A minibinder for a Parcubacteria CHAT domain

The target is a CHAT domain-containing protein from the Parcubacteria group, and the sequence used may be just one domain of it.

Target sequence: MTTKRIVVTRPNHDLTTRYLSYYAGKFSNEVQQKGHSVTDLKNKRACKKYFESIVRKVKPDLIFLNGHGSSNQVCGQDNVAIVRSDDNAKILQDTVTYALSCQAANELGPESVHQGAKAFVGYNTDFIFYTDRDKQTKPHHDEVAKKFLEPATQVPISLLKGNTVSAACNNSRQAFRKNIRKLITSETSKADTALLSTLYWDMTHLVFSGDAKVKI

Starting 64-residue binder: MTIDELVKLYQKGKLSKEQVKFLENLLQASQVSNVEVLFPGAGASTEKFLESLVKIVKKNRKKK

Predicted complex (target, then binder):
């Protein structure tokens, strides 16, 4: 087994980032349990200064970005940009990057590959999820959010297991599809209908730029 | 196409039936169930977006 080097950014400053940080933290634990190296940039450490310093020092195989985003950027703590297509996309060179963020596969993704990233996986529209209002202080108990965030986390999990970028995306899509199937067979409420359409939305907008056959 | 772009096209009547159904389902979930819609965008807040969508859908329902 070749030891992989992973960098994770997981801000936590609002409800959205609380949920993303929980699932990214579970992934960080799995990295360690599998005998790989993870540098987990939490909270205020999820910032441009620490990110750039760590990436230069570690030269990671995989970068897992969590946070708010747009077509040209992914943000860290307090919605301050960590990486932008018009600033520092070159920092992603020689890596596979997954951004669990809105829209970043539109401009940041292709630009990072143009500047030497092996691949960039993300969403070409807004990534949408639902929470259970009663569980928002305890994301680990929220079965509604799990339906979205667990399949989304399958991308880096699959890469860590040695799958290609294209296979990792397909594994995530299959996890979304599994949740769609379960929901169709168990419930038809108005809430379930919205969950179905949103699961399909996220599944069909997961894309990548770069080398489909690359592994971390 | 972002959610903001979908809402703008909805106002112009230029969305497909599938896209209209998607936006209406999103709004319905936020209004009639114990769930909250979130997305990690750098733009306008989810709350302001949903308020905008409520007004647009109500306006279009009265036209029918």
């Amino acid at each position: 087994m070749t030891t992989k080097r992973i960098v994770v950014t997981r801000p936590n400053h609002d409800l959205t980032t609380r949920y993303l940080s929980y699932y990214a933290g579970k992934f960080s634990n799995e990295v360690q349990q599998k005998g790989h190296s993870v540098t987990d940039l939490k909270n205020k450490r999820a910032c441009k200064k620490y990110f750039e310093s760590i990436v230069r020092k570690v030269k990671p195989d995989l970068i897992f970005l969590n946070g708010h985003g747009s077509s040209n950027q992914v943000c860290g703590q307090d919605n301050v940009a960590i990486v932008r297509s018009d600033d520092n996309a070159k920092i992603l060179q020689d890596t596979v990057t997954y951004a669990l963020s809105c829209q970043a596969a539109n401009e940041l993704g292709p630009e990072s590959v143009h500047q030497g990233a092996k691949a960039f996986v993300g969403y070409n529209t807004d990534f949408i999820f639902y929470t259970d209002r009663d569980k928002q202080t305890k994301p680990h108990h929220d079965e509604v959010a799990k339906k979205f965030l667990e399949p989304a986390t399958q991308v880096p999990i699959s890469l860590l297991k040695g799958n290609t970028v294209s296979a990792a995306c397909n594994n995530s899509r299959q996890a979304f599809r599994k949740n769609i199937r379960k929901l169709i067979t168990s419930e038809t409420s108005k809430a379930d209908t919205a969950l179905l359409s949103t699961l399909y939305w996220d599944m069909t907008h997961l894309v990548f730029s770069g080398d489909a056959k690359v592994k971390i | 196409m972002t959610i903001d772009e979908l809402v703008k096209l909805y106002q112009k009547g230029k969305l497909s039936k599938e896209q209209v159904k998607f936006l209406e389902n999103l709004l319905q979930a936020s209004q009639v169930s114990n769930v909250e819609v979130l997305f990690p965008g750098a733009g306008a807040s989810t709350e302001k977006f949903l308020e905008s969508l409520v007004k647009i859908v109500k306006k279009n329902r009265k036209k029918k």

The site included the target's loops around H68 and C102, the stretch from T125 to Q136 with its strand, and helical surface carrying L15, T16 and K190 to W201. The starting binder paired its short strand, V35 to L38, with the target's strand, laid the following loop against H68 and C102, and rested two helices near the target's W201. All structures and binding effects described here were computed, and none came from experiment. Each variant was built on, and compared with, the best design so far, called the current lead.

The first variant, F22L with F39L, scored below the starting design. The binder's L22 still met the target's S197 and W201, while L39 kept C102 and I128 but no longer reached D126. The binder's I3 also slipped off W201, and its P40 off H68. Leucine may have covered these surfaces less fully than an aromatic ring, though either edit could have been responsible.

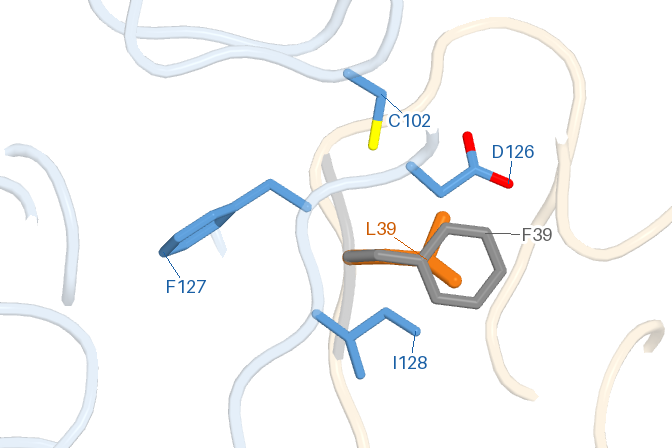
F39L beside the target's C102, D126 and I128, with the old side chain gray, the new one orange and target residues blue. The close-ups each come from a single predicted structure, whose polar contacts are dashed; some don't hold up in repeat predictions, and the text doesn't count them.

S33I, V35A and L38M together also scored below the start. The new isoleucine found the target's A191 and L195, but in the binder's strand A35 gave up the target's V144 and M38 gave up T131. Their backbone hydrogen bonds survived, so thinner side-chain packing along the strand was a plausible cause.

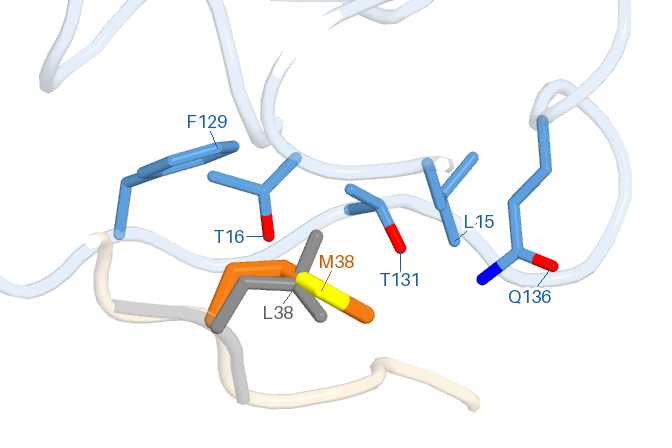
L38M with the target's L15, F129 and T131.

Combining M1L, L26N and F39M gave a score far below the start. The binder could not be placed reliably, leaving no new contacts to read. Its L26 had lain against the target's Y130, and its F39 against C102, D126 and I128, so a polar amide and a flexible chain may have been poor substitutes. Its M1 had bonded to T125 only through the backbone.

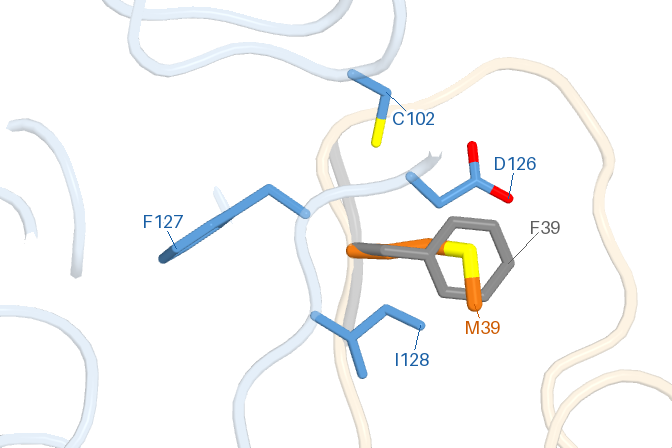
F39M near the target's C102, D126 and I128.

Next came N34K, G41Y and F49R, which scored far above the start and became the current lead. The binder's Y41 kept glycine's backbone hydrogen bond to the target's H68 and added packing against C102 and Q103. R49, in the binder's third helix, formed a salt bridge with the target's D126, where phenylalanine had made no lasting contact. K34 lost asparagine's hydrogen bonds to the target's D132 and D134 but held its backbone bond to R133, and the binder's F39 drew away from C102 and D126. The added ring and charge pair both looked like sources of the gain, but neither was tested alone.

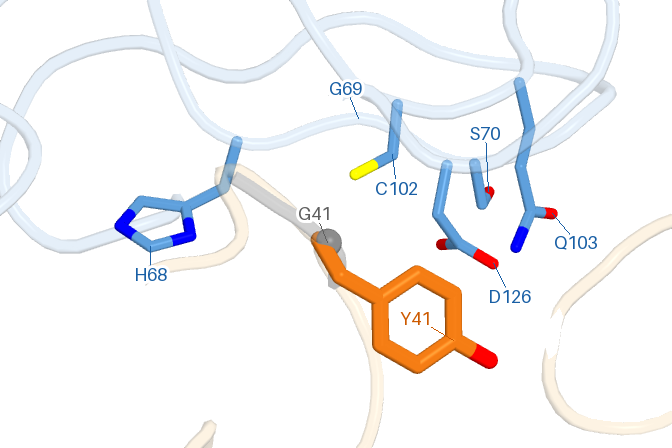
G41Y among the target's H68, C102 and Q103.

With L6M and V32S added, the design scored above the current lead and replaced it. Methionine, in the binder's first helix, leaned on the target's W201 as leucine had. In the loop before the binder's strand, V32 had only grazed the target's R133, whereas S32 made a backbone hydrogen bond to it. A small polar residue may have let that loop settle closer, or methionine may have fitted the indole better.

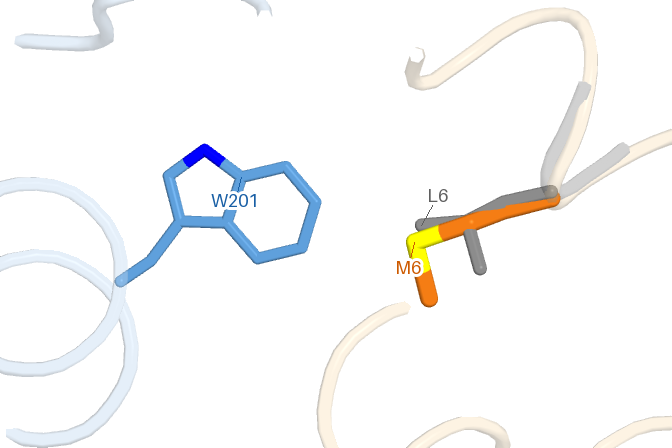
L6M against the target's W201.

A variant carrying E36R, P40S and Y41L scored below the current lead. The binder's E36 had formed a salt bridge with the target's R133 and a hydrogen bond with Q136; arginine lost both and brought like charges together. S40 retained proline's backbone bonds to the target's G69 and C102, but of the packing on T16, S101, C102 and F127, only that on S101 remained. L41 fell short of Q103. Each edit thus gave up something that could have mattered.

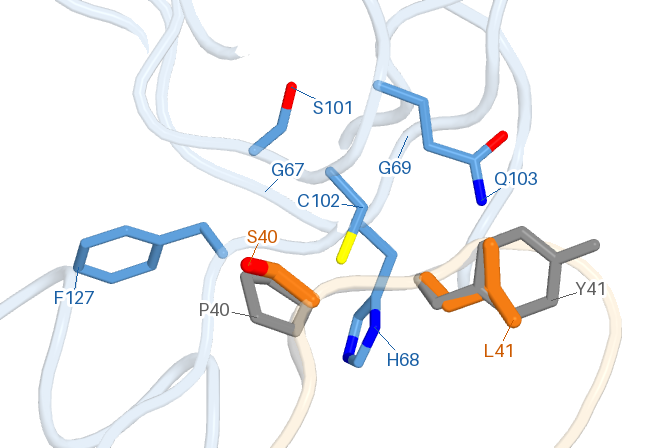
P40S and Y41L with the target's H68, G69, S101, C102, Q103 and F127.

A29Q, K34M and Y41A took the score far below the current lead. The binder's Q29 added the target's A194 to its contact with Y130, and M34 kept the backbone bond to R133. Alanine at 41, however, could not reach Q103. Elsewhere the binder's A42 left H68, and its N25 and Q28 left A194 and K190. Removing the tyrosine ring probably contributed, although the larger residue at 29 may also have displaced the second helix.

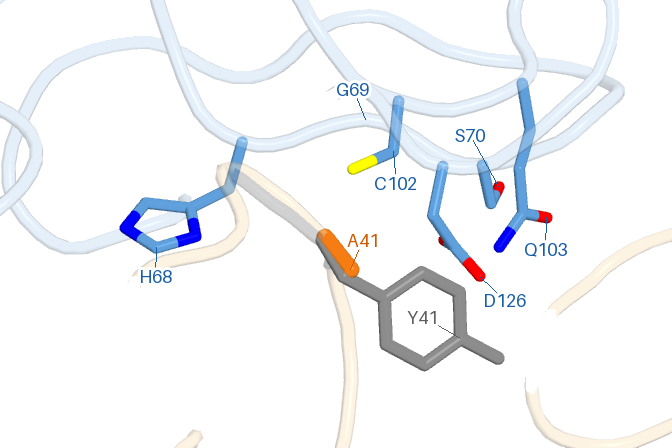
Y41A beside the target's H68, C102 and Q103.

The set F22N, V35L and E36I scored below the current lead. The binder's N22 lost the target's W201 and hardly met S197. L35 reached the target's V144, and I36 lay against L15, R133 and Q136, but without glutamate's salt bridge or side-chain hydrogen bond. The extra hydrophobic contact apparently did not repay the loss of the ring, the charge, or both.

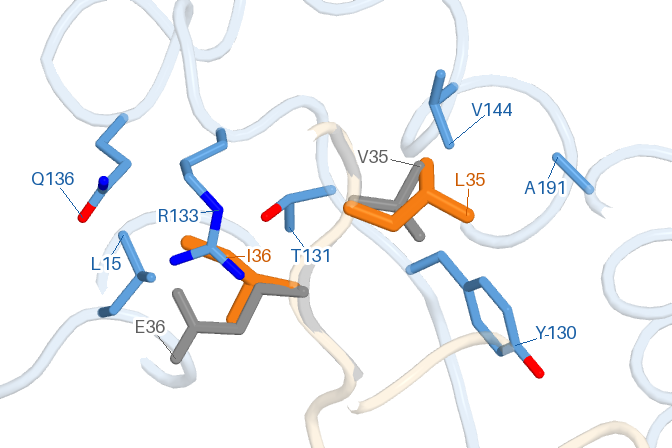
E36I and V35L with the target's L15, Y130, R133, Q136 and V144.

When L26K, E36R and L38Y were tried together, the result scored below the current lead. The binder's L26, by now resting on the target's I128, became a lysine that also hydrogen-bonded to Y130, S197 and T198. Y38 kept leucine's contacts and added a hydrogen bond to the target's Q136. Against that, R36 again faced R133 with the same charge, and the binder's S32 and V35 lost their backbone bonds to that residue. Repulsion there, or the cost of partly burying a lysine, may have outweighed the new bonds.

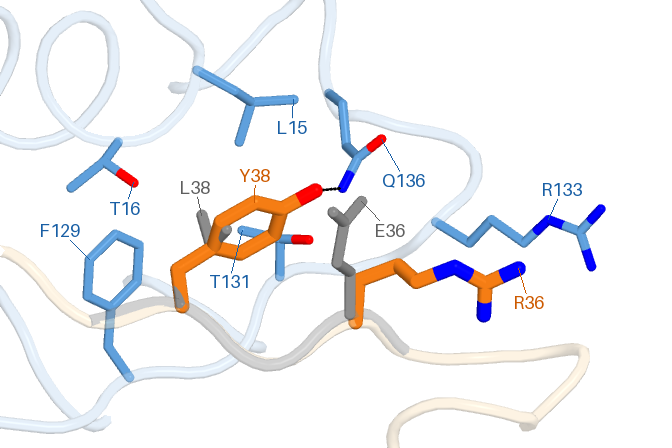
L38Y and E36R with the target's L15, F129, T131, R133 and Q136.

The pair I3M and M6K, both in the binder's first helix, scored far below the current lead. M3 kept its backbone bond to the target's D126 but lost isoleucine's packing on D126, I128 and W201. K6 still touched W201, although it put a charge on what had been a hydrophobic contact. Either change might have loosened this end of the binder.

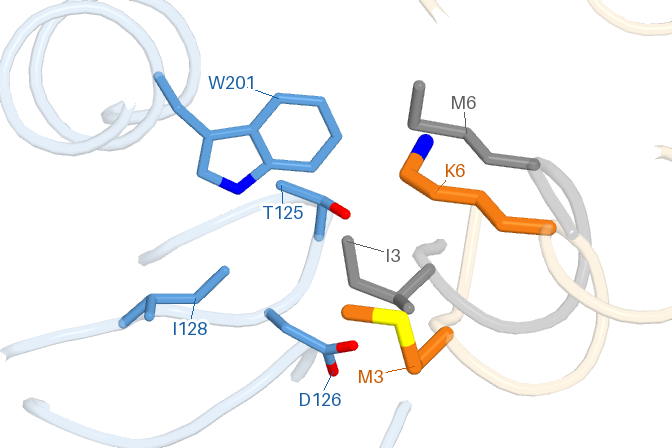
I3M and M6K near the target's D126, I128 and W201.

L26I with K34W likewise scored far below the current lead, and no trustworthy binding arrangement emerged. The binder's L26 had packed against the target's I128, and its K34 had bonded to R133 through the backbone. A beta-branched residue in the helix or a bulky indole in the loop could have been hard to accommodate, but there were no contacts to decide between them.

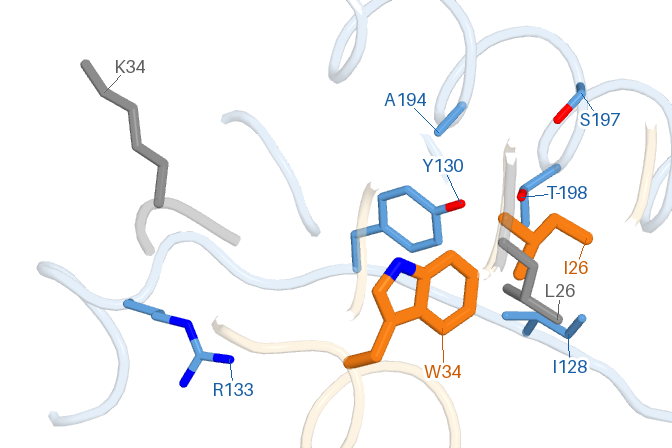
L26I and K34W, laid onto the earlier design's pose, near the target's I128, Y130 and R133.

For T2A, I3R and E36S, the score was far below the current lead. The binder's N-terminus let go: A2 lost the target's Q103, R3 held no stable contact, even through its backbone, and M1 lost its bond to T125. S36 still hydrogen-bonded to the target's Q136 but could not form the salt bridge with R133. Weakening separate anchors at once may explain the size of the drop.

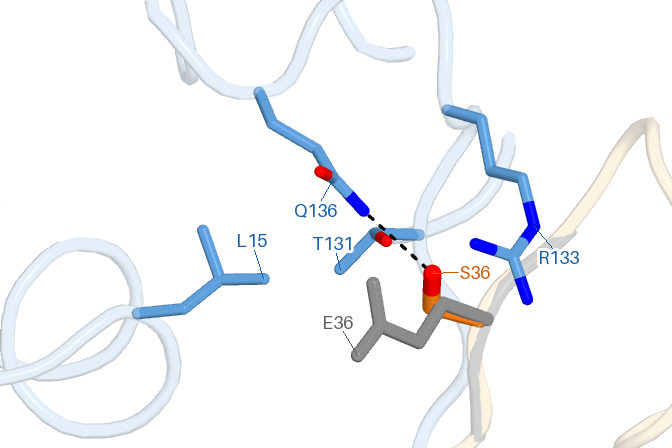
E36S with the target's T131, R133 and Q136.

The variant with M6Y, L26Y and E36H scored far below the current lead. The binder's Y6 and Y26 met the same target residues as their predecessors, W201 and I128, and H36 kept the bond to Q136 but not the salt bridge to R133. The binder's N25 and Q28 came away from the target's A194 and K190, suggesting that the larger rings had shifted the second helix.

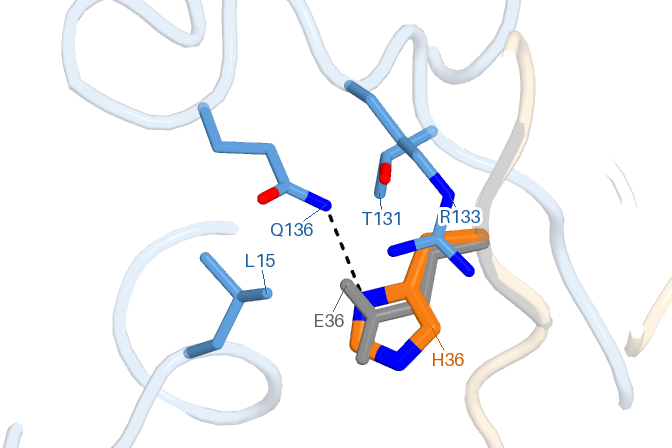
E36H with the target's T131, R133 and Q136.

M6E, L38I and Y41H scored below the current lead. The binder's E6 remained on the target's W201, I38 traded T131 for T16, and H41 hydrogen-bonded to Q103 instead of packing on it. A carboxylate against an indole face is generally unfavorable, but these modest contact changes did not single out a cause.

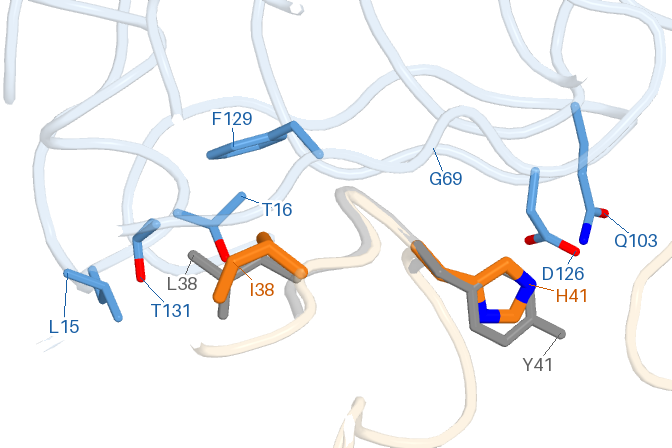
L38I and Y41H with the target's L15, T16, Q103, F129 and T131.

I3V, S30Y and I56V scored above the current lead and were kept. The binder's V3 held its backbone bond and packing with the target's D126 but no longer reached I128 or W201, so losing those contacts was probably not, by itself, what hurt I3M and I3R. Y30 only brushed the target's R133, as serine had, and position 56 stayed off the interface. Elsewhere the binder's Q28 gained a hydrogen bond to the backbone of K190, its N25 replaced F22 against S197, and its F39 regained C102. The edited residues' own contacts did not explain the gain, which may have come from a small resettling of the binder.

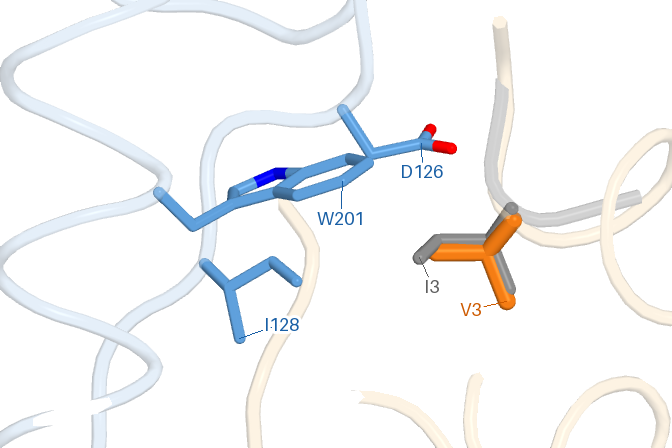
I3V near the target's D126, I128 and W201.

This was the best design of the run. It carried I3V, L6M, S30Y, V32S, N34K, G41Y, F49R and I56V, scored far above the start, and had a confidently predicted interface.

Final sequence: MTVDEMVKLYQKGKLSKEQVKFLENLLQAYQSSKVEVLFPYAGASTEKRLESLVKVVKKNRKKK

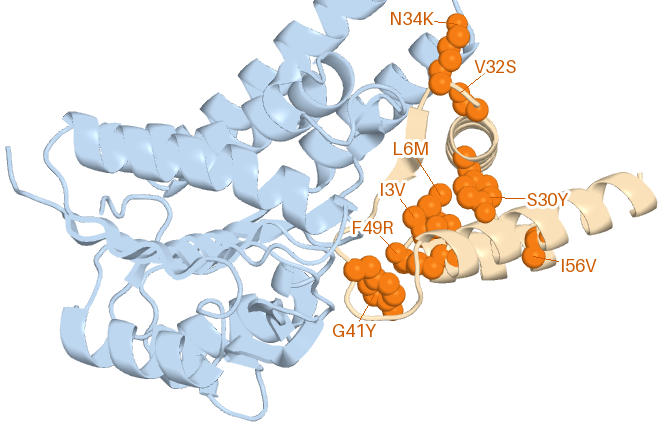
The final complex, with the target pale blue, the binder pale orange and side chains that differ from the start as orange spheres.

Edits always came in groups, so preferences at single positions are inferences. The predictions favor a binder strand whose backbone pairs with the target's F129 and T131, with valines at 35 and 37 against Y130, leucine at 38 against L15, and glutamate at 36 facing R133 and Q136. In the following binder loop they favor F39, P40 and Y41, whose rings cover the surface around the target's C102 and Q103 while backbone bonds hold H68, G69 and C102. For the target's D126 they favor arginine at binder position 49 and a small branched residue at 3. For its W201 and I128 they favor hydrophobic partners: methionine at 6, phenylalanine at 22 and leucine at 26. They argue against dropping or reversing the charge at 36, shrinking the loop's rings, or putting charged or much bulkier residues at 3, 6 and 26.